# Designing a minibinder against a bacterial protein-L-isoaspartate O-methyltransferase

The target was a bacterial protein-L-isoaspartate O-methyltransferase 1, possibly a single domain of it. Its site was a surface of beta strands and neighboring loops, where hydrophobic side chains lay among arginines and glutamates. The structures and binding effects described here all came from computation, not from measurement.

Target sequence: MTLSEADARNLALRALDRLGGPQAVYRSPRHPFSPTGMRVFTLDDVEIRIRYGEISSPAVIELAGYVFEIREDELILLFRPPSP

Starting binder, 94 residues: LPALEELSRLLERIVREDPEARRFRNQLYDLLSAFLGGEVSEREAKQEFYQIIHELRNFFRRKGKPEEYIEMAMDRLKDLFFGYLGEVRRRRRQ

Backbone model:
């Protein structure tokens, strides 16, 4: 069973809050776990992948087949998993 | 562009193992070219990229590739694609 878009969006917001808010993912890609500035962790048994952004290249969050582009306090849907 | 070269090598290896994957390689090459040439925005390129790799993942599953192989290939493709976006952006600032 896949998450609804609303549930995925809420989970993404909670993941960002854990990291210190949307601004926290626009820092330098000097992340200790990835040479490309990616961070992977689990929230509510869902794997969260975040690729850190820079000023003109917004960060991206992937979870449960959804992909969102992160701008400050806005999540823009880039990809929705197909319905079963 | 080092990410582009690595991405090409990975895609050619994928097609060498499964020639039917040629369509996904071609779609990715077309996308990378369109972005380099300014024909699509970065957001549009990201959207199309994720659509292509979703279909490629399904292709790998139909071919019976182990899940570990598929996840590693997808992760590598993502790393190289985002690396390529960064390379193009830095080049445009010169």
């Amino acid at each position: 069973m896949t998450l609804s878009e609303a549930d995925a969006r809420n989970l993404a917001l909670r993941a960002l809050d854990r990291l210190g808010g949307p601004q926290a993912v626009y820092r330098s890609p000097r992340h200790p776990f990835s040479p490309t500035g990616m961070r992977v962790f689990t929230l509510d048994d869902v794997e969260i992948r975040i690729r850190y952004g820079e000023i003109s290249s917004p960060a991206v969050i992937e979870l449960a087949g959804y992909v969102f582009e992160i701008r400050e306090d806005e999540l823009i849907l880039l990809f929705r998993p197909p319905s079963p | 562009l080092p990410a582009l070269e690595e991405l090409s090598r990975l895609l050619e290896r994928i097609v060498r193992e499964d020639p039917e994957a040629r369509r996904f390689r071609n779609q990715l090459y077309d996308l990378l070219s369109a972005f380099l040439g300014g024909e699509v925005s970065e957001r549009e390129a990201k959207q199309e990229f994720y659509q292509i790799i979703h279909e490629l993942r399904n292709f790998f599953r139909r071919k019976g590739k182990p899940e570990e192989y598929i996840e590693m290939a997808m992760d590598r493709l993502k790393d190289l694609f985002f690396g390529y976006l960064g390379e193009v952006r830095r080049r445009r600032r010169q």

The binder met the site with two helices. Helix 3, carrying positions 42 to 54, lay against the target's Val60, Val67, Ile76, Leu78 and Phe79. Helix 4 faced the target's Arg49 and Arg51 and reached its loop at Ser56. Each trial edited the template, meaning the best design so far, and was compared with it.

## The two helices against the strands

In trial 1, K78R/F82M/R89N ranked lower. On helix 4, Arg78 kept the salt bridge that lysine had made to the target's Glu62, but brought its positive charge near the target's Arg51. Met82 lost phenylalanine's packing on Arg51 and Val60, and the short Asn89 gave up arginine's hydrogen bonds to Ser56. The binder's Arg43 and Tyr50 also lost polar contacts, so no single cause stood out.

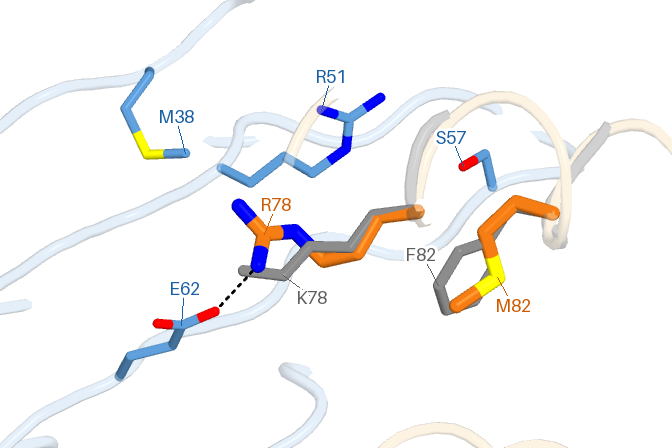
K78R and F82M near the target's Arg51, Ser57 and Glu62, with the old binder laid onto the new pose; old side chains are gray, new ones orange and target residues blue. Only one of the repeated predictions is pictured each time, with dashes for its possible hydrogen bonds; the text goes by what most predictions agree on, which may be fewer bonds.

Y50W, in trial 2, was predicted to be strongly deleterious. The binder's Tyr50 had packed on the target's Glu62, Val67 and Phe79 while hydrogen bonding to Glu62. With tryptophan, the binder could not be placed reliably. The larger ring system, which lacks a hydroxyl, probably fitted poorly into this partly polar, partly hydrophobic spot.

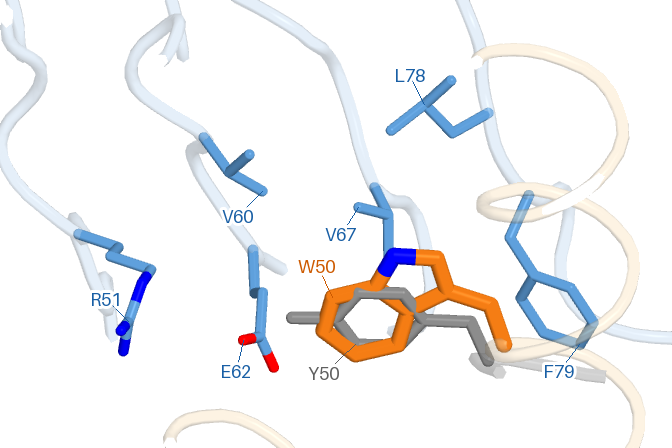
Y50W with the target's Glu62, Val67, Leu78 and Phe79.

The modelled interface deteriorated with H54E in trial 3. One turn beyond Tyr50, the binder's histidine had rested on the target's Phe79 and Pro82, whereas glutamate touched only Phe79. A flat ring presumably covered these nonpolar residues better than a flexible, charged side chain.

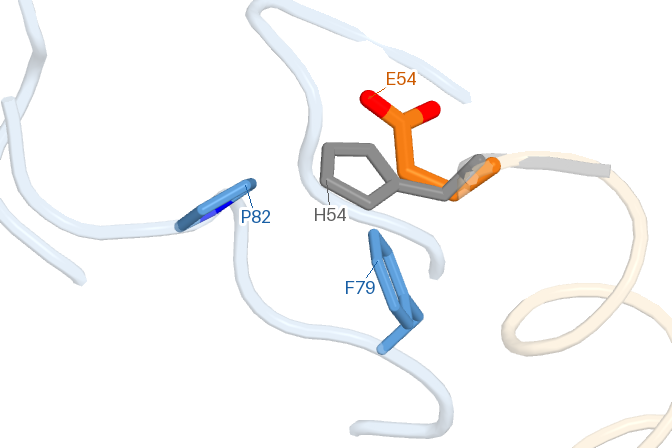
H54E beside the target's Phe79 and Pro82.

## The target's Glu69 edge and serine loop

Trial 4, E42K/R43K, ranked far lower. The binder's Glu42 had hydrogen bonded to the target's Ser57. Its neighbor Arg43 had formed a salt bridge with Glu69 and packed on Ile76 and Leu78, despite the nearby positive charge of Arg71. The double lysine variant yielded no dependable binding arrangement, leaving its contacts unknown.

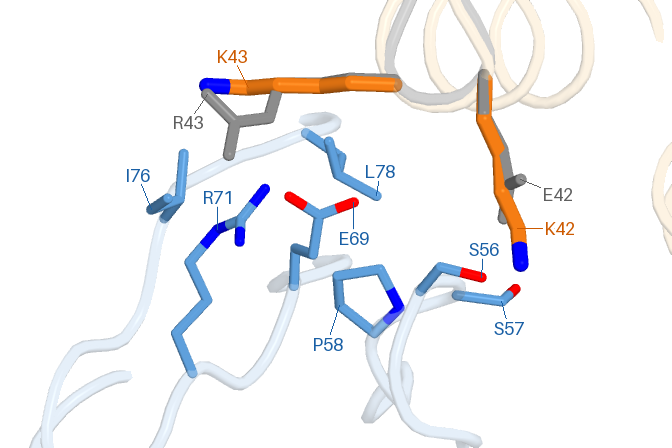
E42K and R43K laid onto the template's pose, near the target's Ser57, Glu69, Arg71 and Ile76.

R43K alone was predicted to be deleterious in trial 5, though less so than the pair. Lysine preserved the charge, yet lost the bridge to the target's Glu69 and the packing on Leu78, and only grazed Ile76. Arginine's longer reach and flat guanidinium group apparently mattered here, beyond its charge.

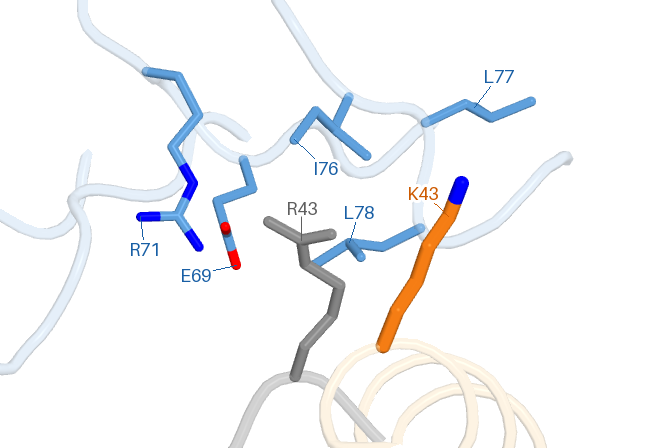
R43K with the target's Glu69, Arg71, Ile76 and Leu78.

With E42A/R43P/F82V, trial 6 ranked much lower. The edits removed the side chains that had engaged the target's Ser57, Glu69 and Val60, and the resulting complex was too uncertain to interpret. Proline may also have distorted helix 3, because it cannot donate a backbone hydrogen bond, but that effect was not isolated.

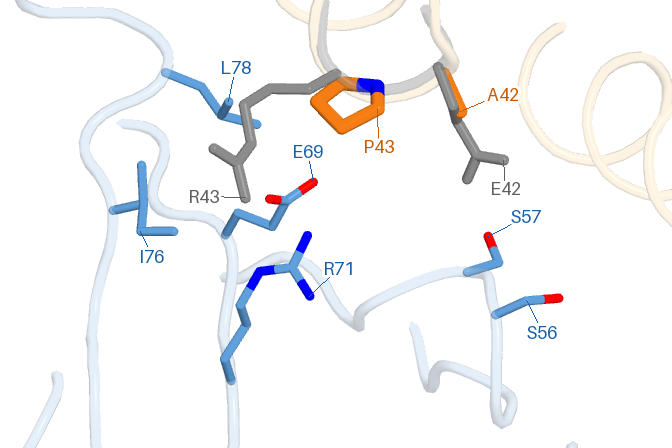
E42A and R43P laid onto the template's pose, beside the target's Ser57, Glu69 and Ile76.

The modelled interface deteriorated sharply under E42H/R89L in trial 7. The binder's Glu42 and Arg89 had approached the same target loop from different helices, hydrogen bonding to Ser57 and Ser56 respectively. No convincing placement emerged once both were replaced. Disturbing both sides of the loop together may have been costly.

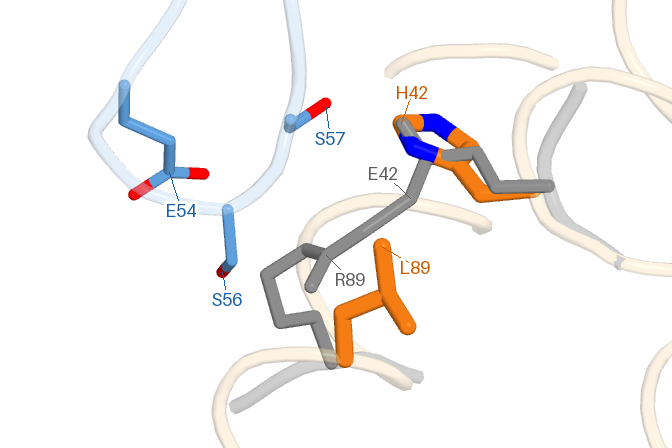
E42H and R89L laid onto the template's pose, near the target's Ser56 and Ser57.

Trial 8 combined R43H/Y50R/R89Y and was predicted to be highly deleterious. The original residues had contacted three separate parts of the target, around Glu69, Phe79 and Ser56, and the variant's position on the site was unresolved. Putting a charge where Tyr50 had covered hydrophobic surface was one plausible problem among several.

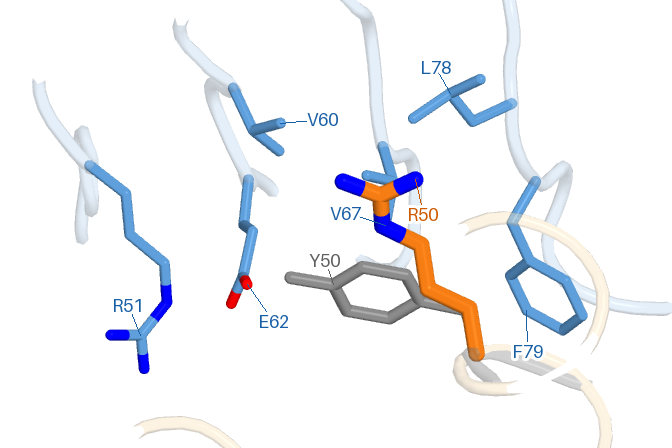
Y50R laid onto the template's pose, among the target's Glu62, Val67 and Phe79.

## Both ends of the helix 3 contact

In trial 9, E42Q/H54W ranked higher and became the template. Gln42 hydrogen bonded to the backbone of the target's Ser56, in place of glutamate's bond to Ser57. Trp54 packed on Phe79 and Pro82 as histidine had, probably covering them more fully with its broader ring system. The gain could not be divided between the two edits.

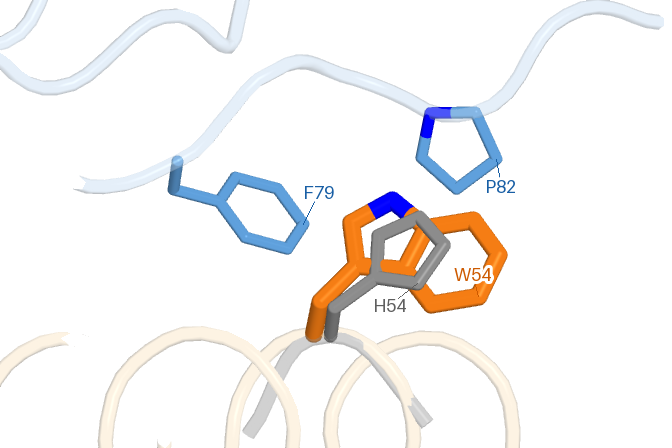
H54W against the target's Phe79 and Pro82.

## The target's Arg49 and Arg51

D75F/D79V/R89Q ranked far below the new template in trial 10. On helix 4, Asp75 and Asp79 had formed salt bridges with the target's Arg49 and Arg51 respectively, while Arg89 had packed on Ser56. The variant lacked a trustworthy docked structure. Replacing both acids with hydrophobic residues plausibly left the target's arginines poorly compensated.

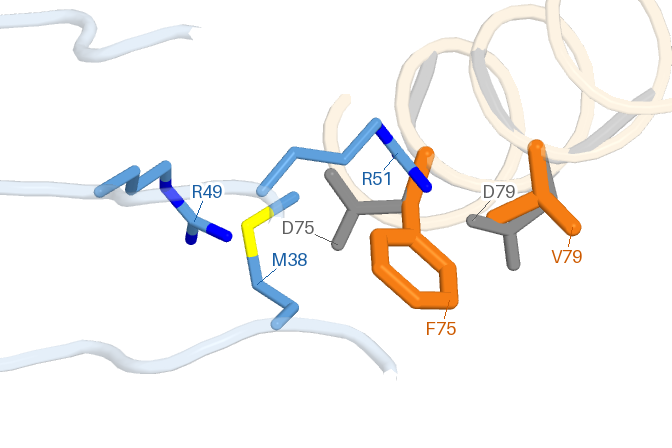
D75F and D79V laid onto the template's pose, facing the target's Arg49 and Arg51.

Trial 11 tested D79Y, which was predicted to be deleterious. Tyrosine packed on the target's Thr36 but gave up the salt bridge to Arg51. For this side chain, the new packing apparently did not repay the lost charge pairing.

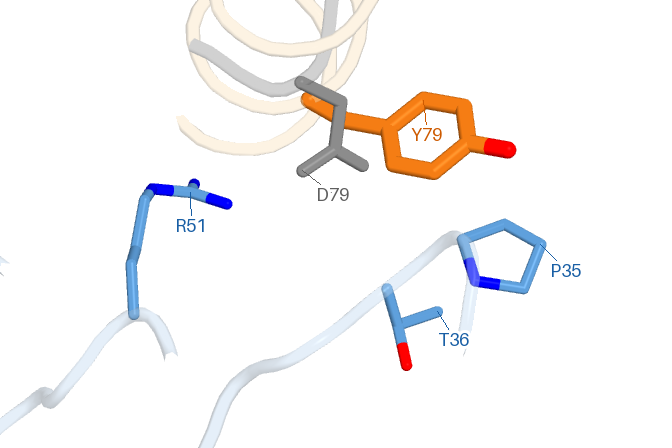
D79Y near the target's Pro35, Thr36 and Arg51.

For R43K/D75A, in trial 12, the modelled interface deteriorated severely. The edits touched a salt bridge on each helix, to the target's Glu69 and Arg49, and no reliable complex was obtained. R43K alone had cost less, which suggested a contribution from the binder's Asp75, although that comparison involved an earlier template.

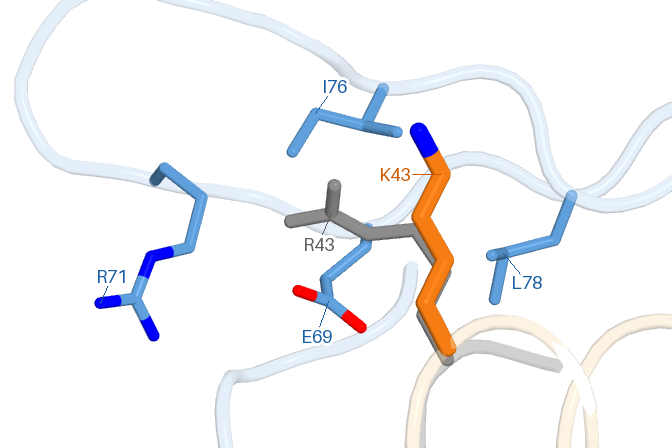
R43K beside the target's Glu69, Arg71, Ile76 and Leu78.

## The surface around the target's Pro58 and Ser56

K46L was predicted to be beneficial in trial 13 and was carried forward. On helix 3, Lys46 had bridged to the target's Glu69 and packed on Leu78. Leucine gave up the bridge and packed on both Pro58 and Leu78. The binder's Phe82 also gained contact with Pro58, while Gln42 lost its hydrogen bond and Arg43 its packing on Leu78. A hydrophobic side chain seemed to suit this spot better, perhaps because lysine's charge was costly to bury and Arg43 already paired with Glu69.

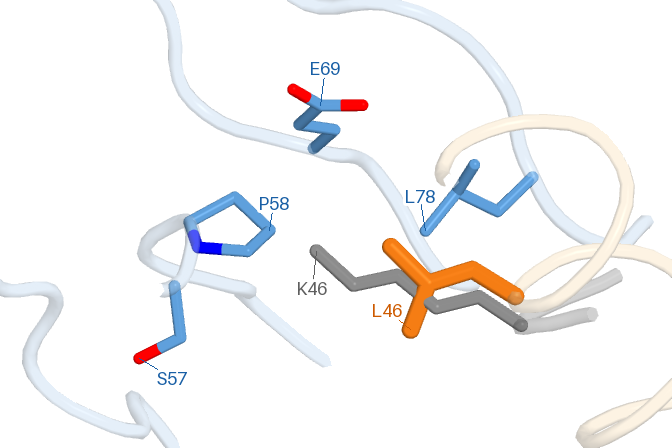
K46L with the target's Pro58, Glu69 and Leu78.

Trial 14, R89K, was predicted to be neutral, so the template kept arginine. Both residues packed on the target's Ser56. Arg89 was no longer hydrogen bonding there in this template, which may explain why another long side chain served about as well.

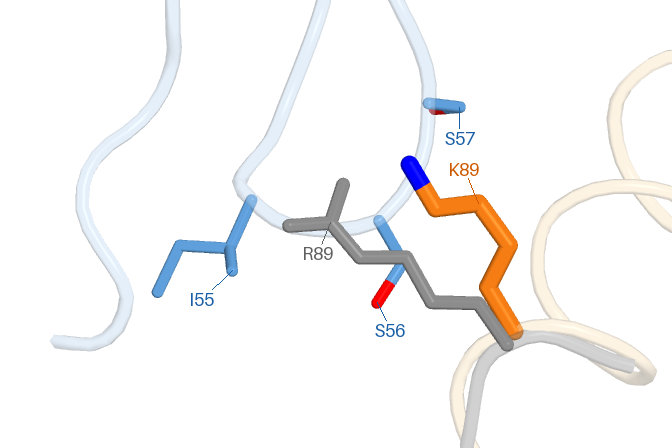
R89K beside the target's Ile55, Ser56 and Ser57.

## The flanks of helix 4

The ranking was essentially unchanged by E71R in trial 15, and the edit was not kept. The binder's Glu71 had only brushed the target's Arg49, and arginine made no lasting contact. This position probably lay too far out for a charge reversal to matter.

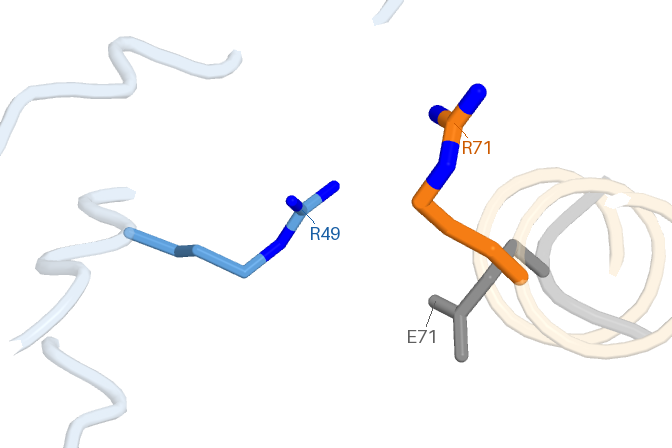
E71R near the target's Arg49.

S33G/F82H, in trial 16, ranked level with the template and was also left behind. Position 33, on helix 2, had no steady contact in either form. His82 retained phenylalanine's packing on the target's Arg51 and Val60, lost Pro58, and added a backbone hydrogen bond with Ser57. Elsewhere, the binder's Asp75 and Arg90 gained salt bridges to the target's Arg51 and Glu54, while Tyr50 lost its hydrogen bond to Glu62. These changes may have roughly cancelled.

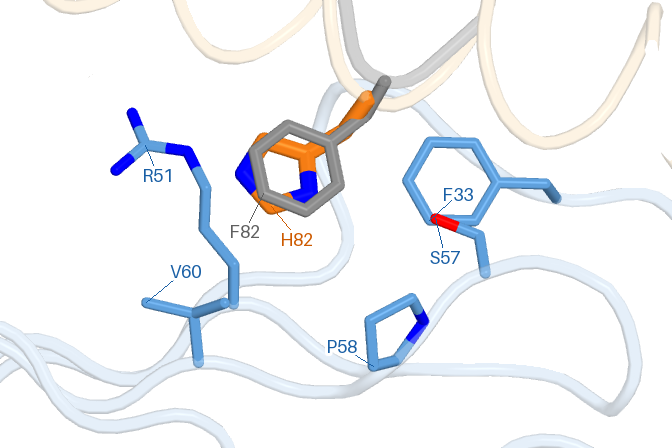
F82H among the target's Arg51, Ser57, Pro58 and Val60.

## Around the target's Phe79, Thr36 and Leu77

In trial 17, Q51Y/W54I/R89V was predicted to be strongly deleterious. Tyr51 packed on the target's Phe79 and Val89 on Ser56, as their predecessors had. Ile54 kept Phe79 but lost Pro82, and the binder's Phe82 slipped off Pro58 while Gln42 regained its hydrogen bond. The loss at Pro82 echoed H54E and again suggested a preference for a ring, but these modest contact changes did not fully explain so large a drop.

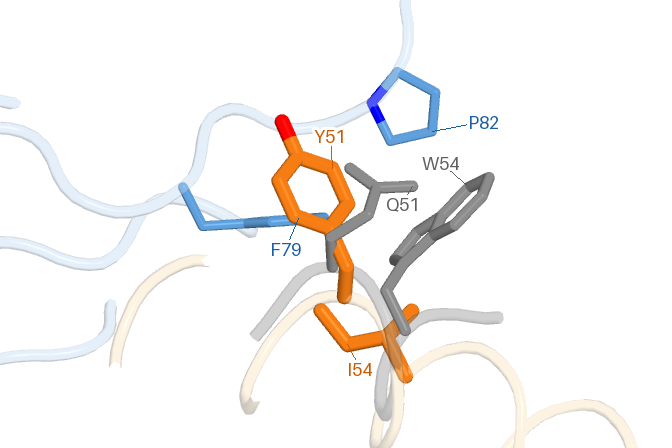
Q51Y and W54I with the target's Phe79 and Pro82.

D79W/R89I made little difference to the modelled interface in trial 18, and the template stayed as it was. Trp79 exchanged the salt bridge to the target's Arg51 for packing on Thr36, while Ile89 still packed on Ser56. Gln42 and Phe82 shifted as in the previous trial. Tyr79 had made the same exchange and ranked lower, so the bridge appeared useful but replaceable. The larger ring, the accompanying edit or the newer template could each have made the difference.

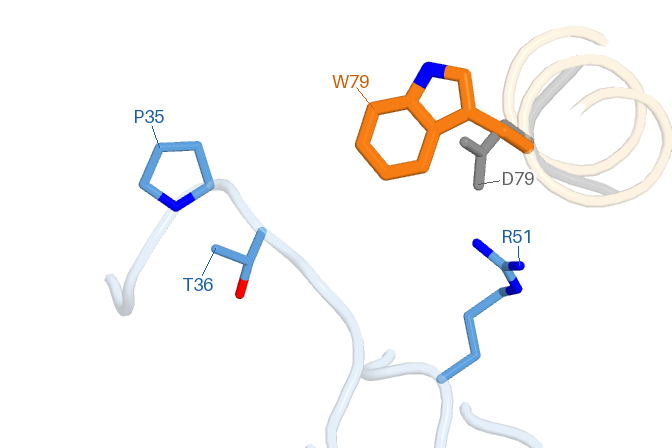
D79W near the target's Pro35, Thr36 and Arg51.

Trial 19, L32A/Q47R/G86A, ranked higher and became the template. On helix 3, Arg47 kept glutamine's packing on the target's Leu78 and added a hydrogen bond to the backbone of Leu77. On helix 4, Ala86 packed on Ser56, which glycine had hardly reached, and alanine also generally stabilizes helices relative to glycine. Position 32, on helix 2, had no steady target contact before or after, and Phe82 lost its contact with Pro58. The edits at 47 and 86 were the likelier contributors, but neither was tested alone.

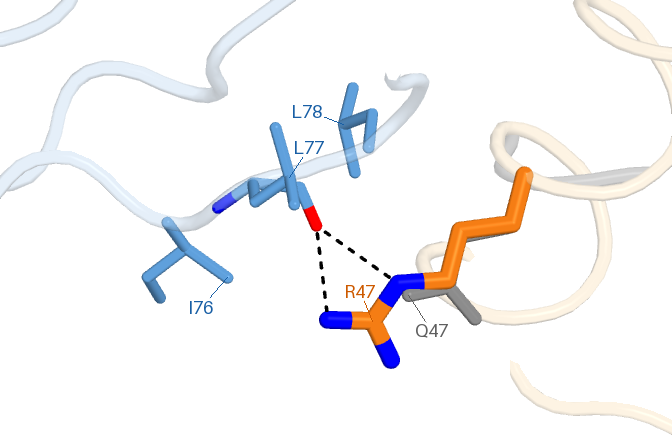
Q47R along the target's Ile76, Leu77 and Leu78.

## The whole interface

The best design overall carried L32A/E42Q/K46L/Q47R/H54W/G86A. It ranked far above the starting binder, and its interface was predicted with confidence.

Final binder: LPALEELSRLLERIVREDPEARRFRNQLYDLASAFLGGEVSQREALREFYQIIWELRNFFRRKGKPEEYIEMAMDRLKDLFFGYLAEVRRRRRQ

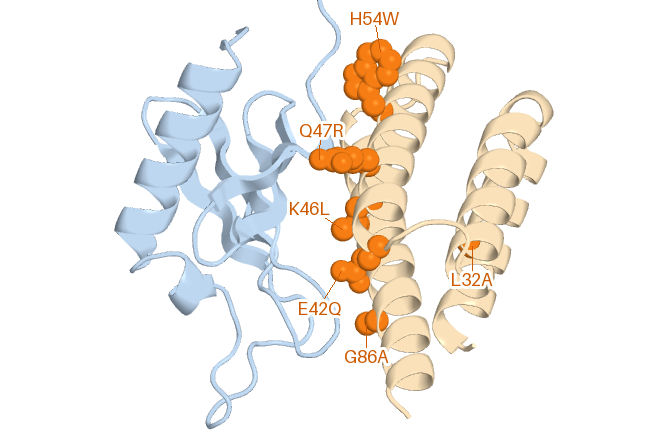
The final complex, with the target pale blue, the binder pale orange and side chains that differ from the start shown as orange spheres.

On helix 3, the predictions favored arginine at 43 to pair with the target's Glu69, leucine at 46 to cover Pro58 and Leu78, and tyrosine at 50 to contact Glu62, Val67 and Phe79. Single edits supported these choices and argued against lysine at 43, tryptophan at 50 and glutamate at 54. Position 54 did best with an aromatic ring spanning the target's Phe79 and Pro82. Tryptophan there, glutamine at 42 and arginine at 47 belonged to favored combinations, though their individual value remained uncertain.

On helix 4, the predictions favored keeping Asp75 and Asp79 opposite the target's Arg49 and Arg51, with some latitude at 79, and Lys78 paired with Glu62. A ring at 82 maintained packing on Arg51 and Val60, and alanine at 86 fitted against Ser56. Position 71 tolerated a charge reversal, and 89 accepted lysine or, alongside Trp79, isoleucine. Above all, the predictions argued against replacing several of the binder's salt-bridging or hydrogen-bonding side chains at once, which repeatedly accompanied the largest losses.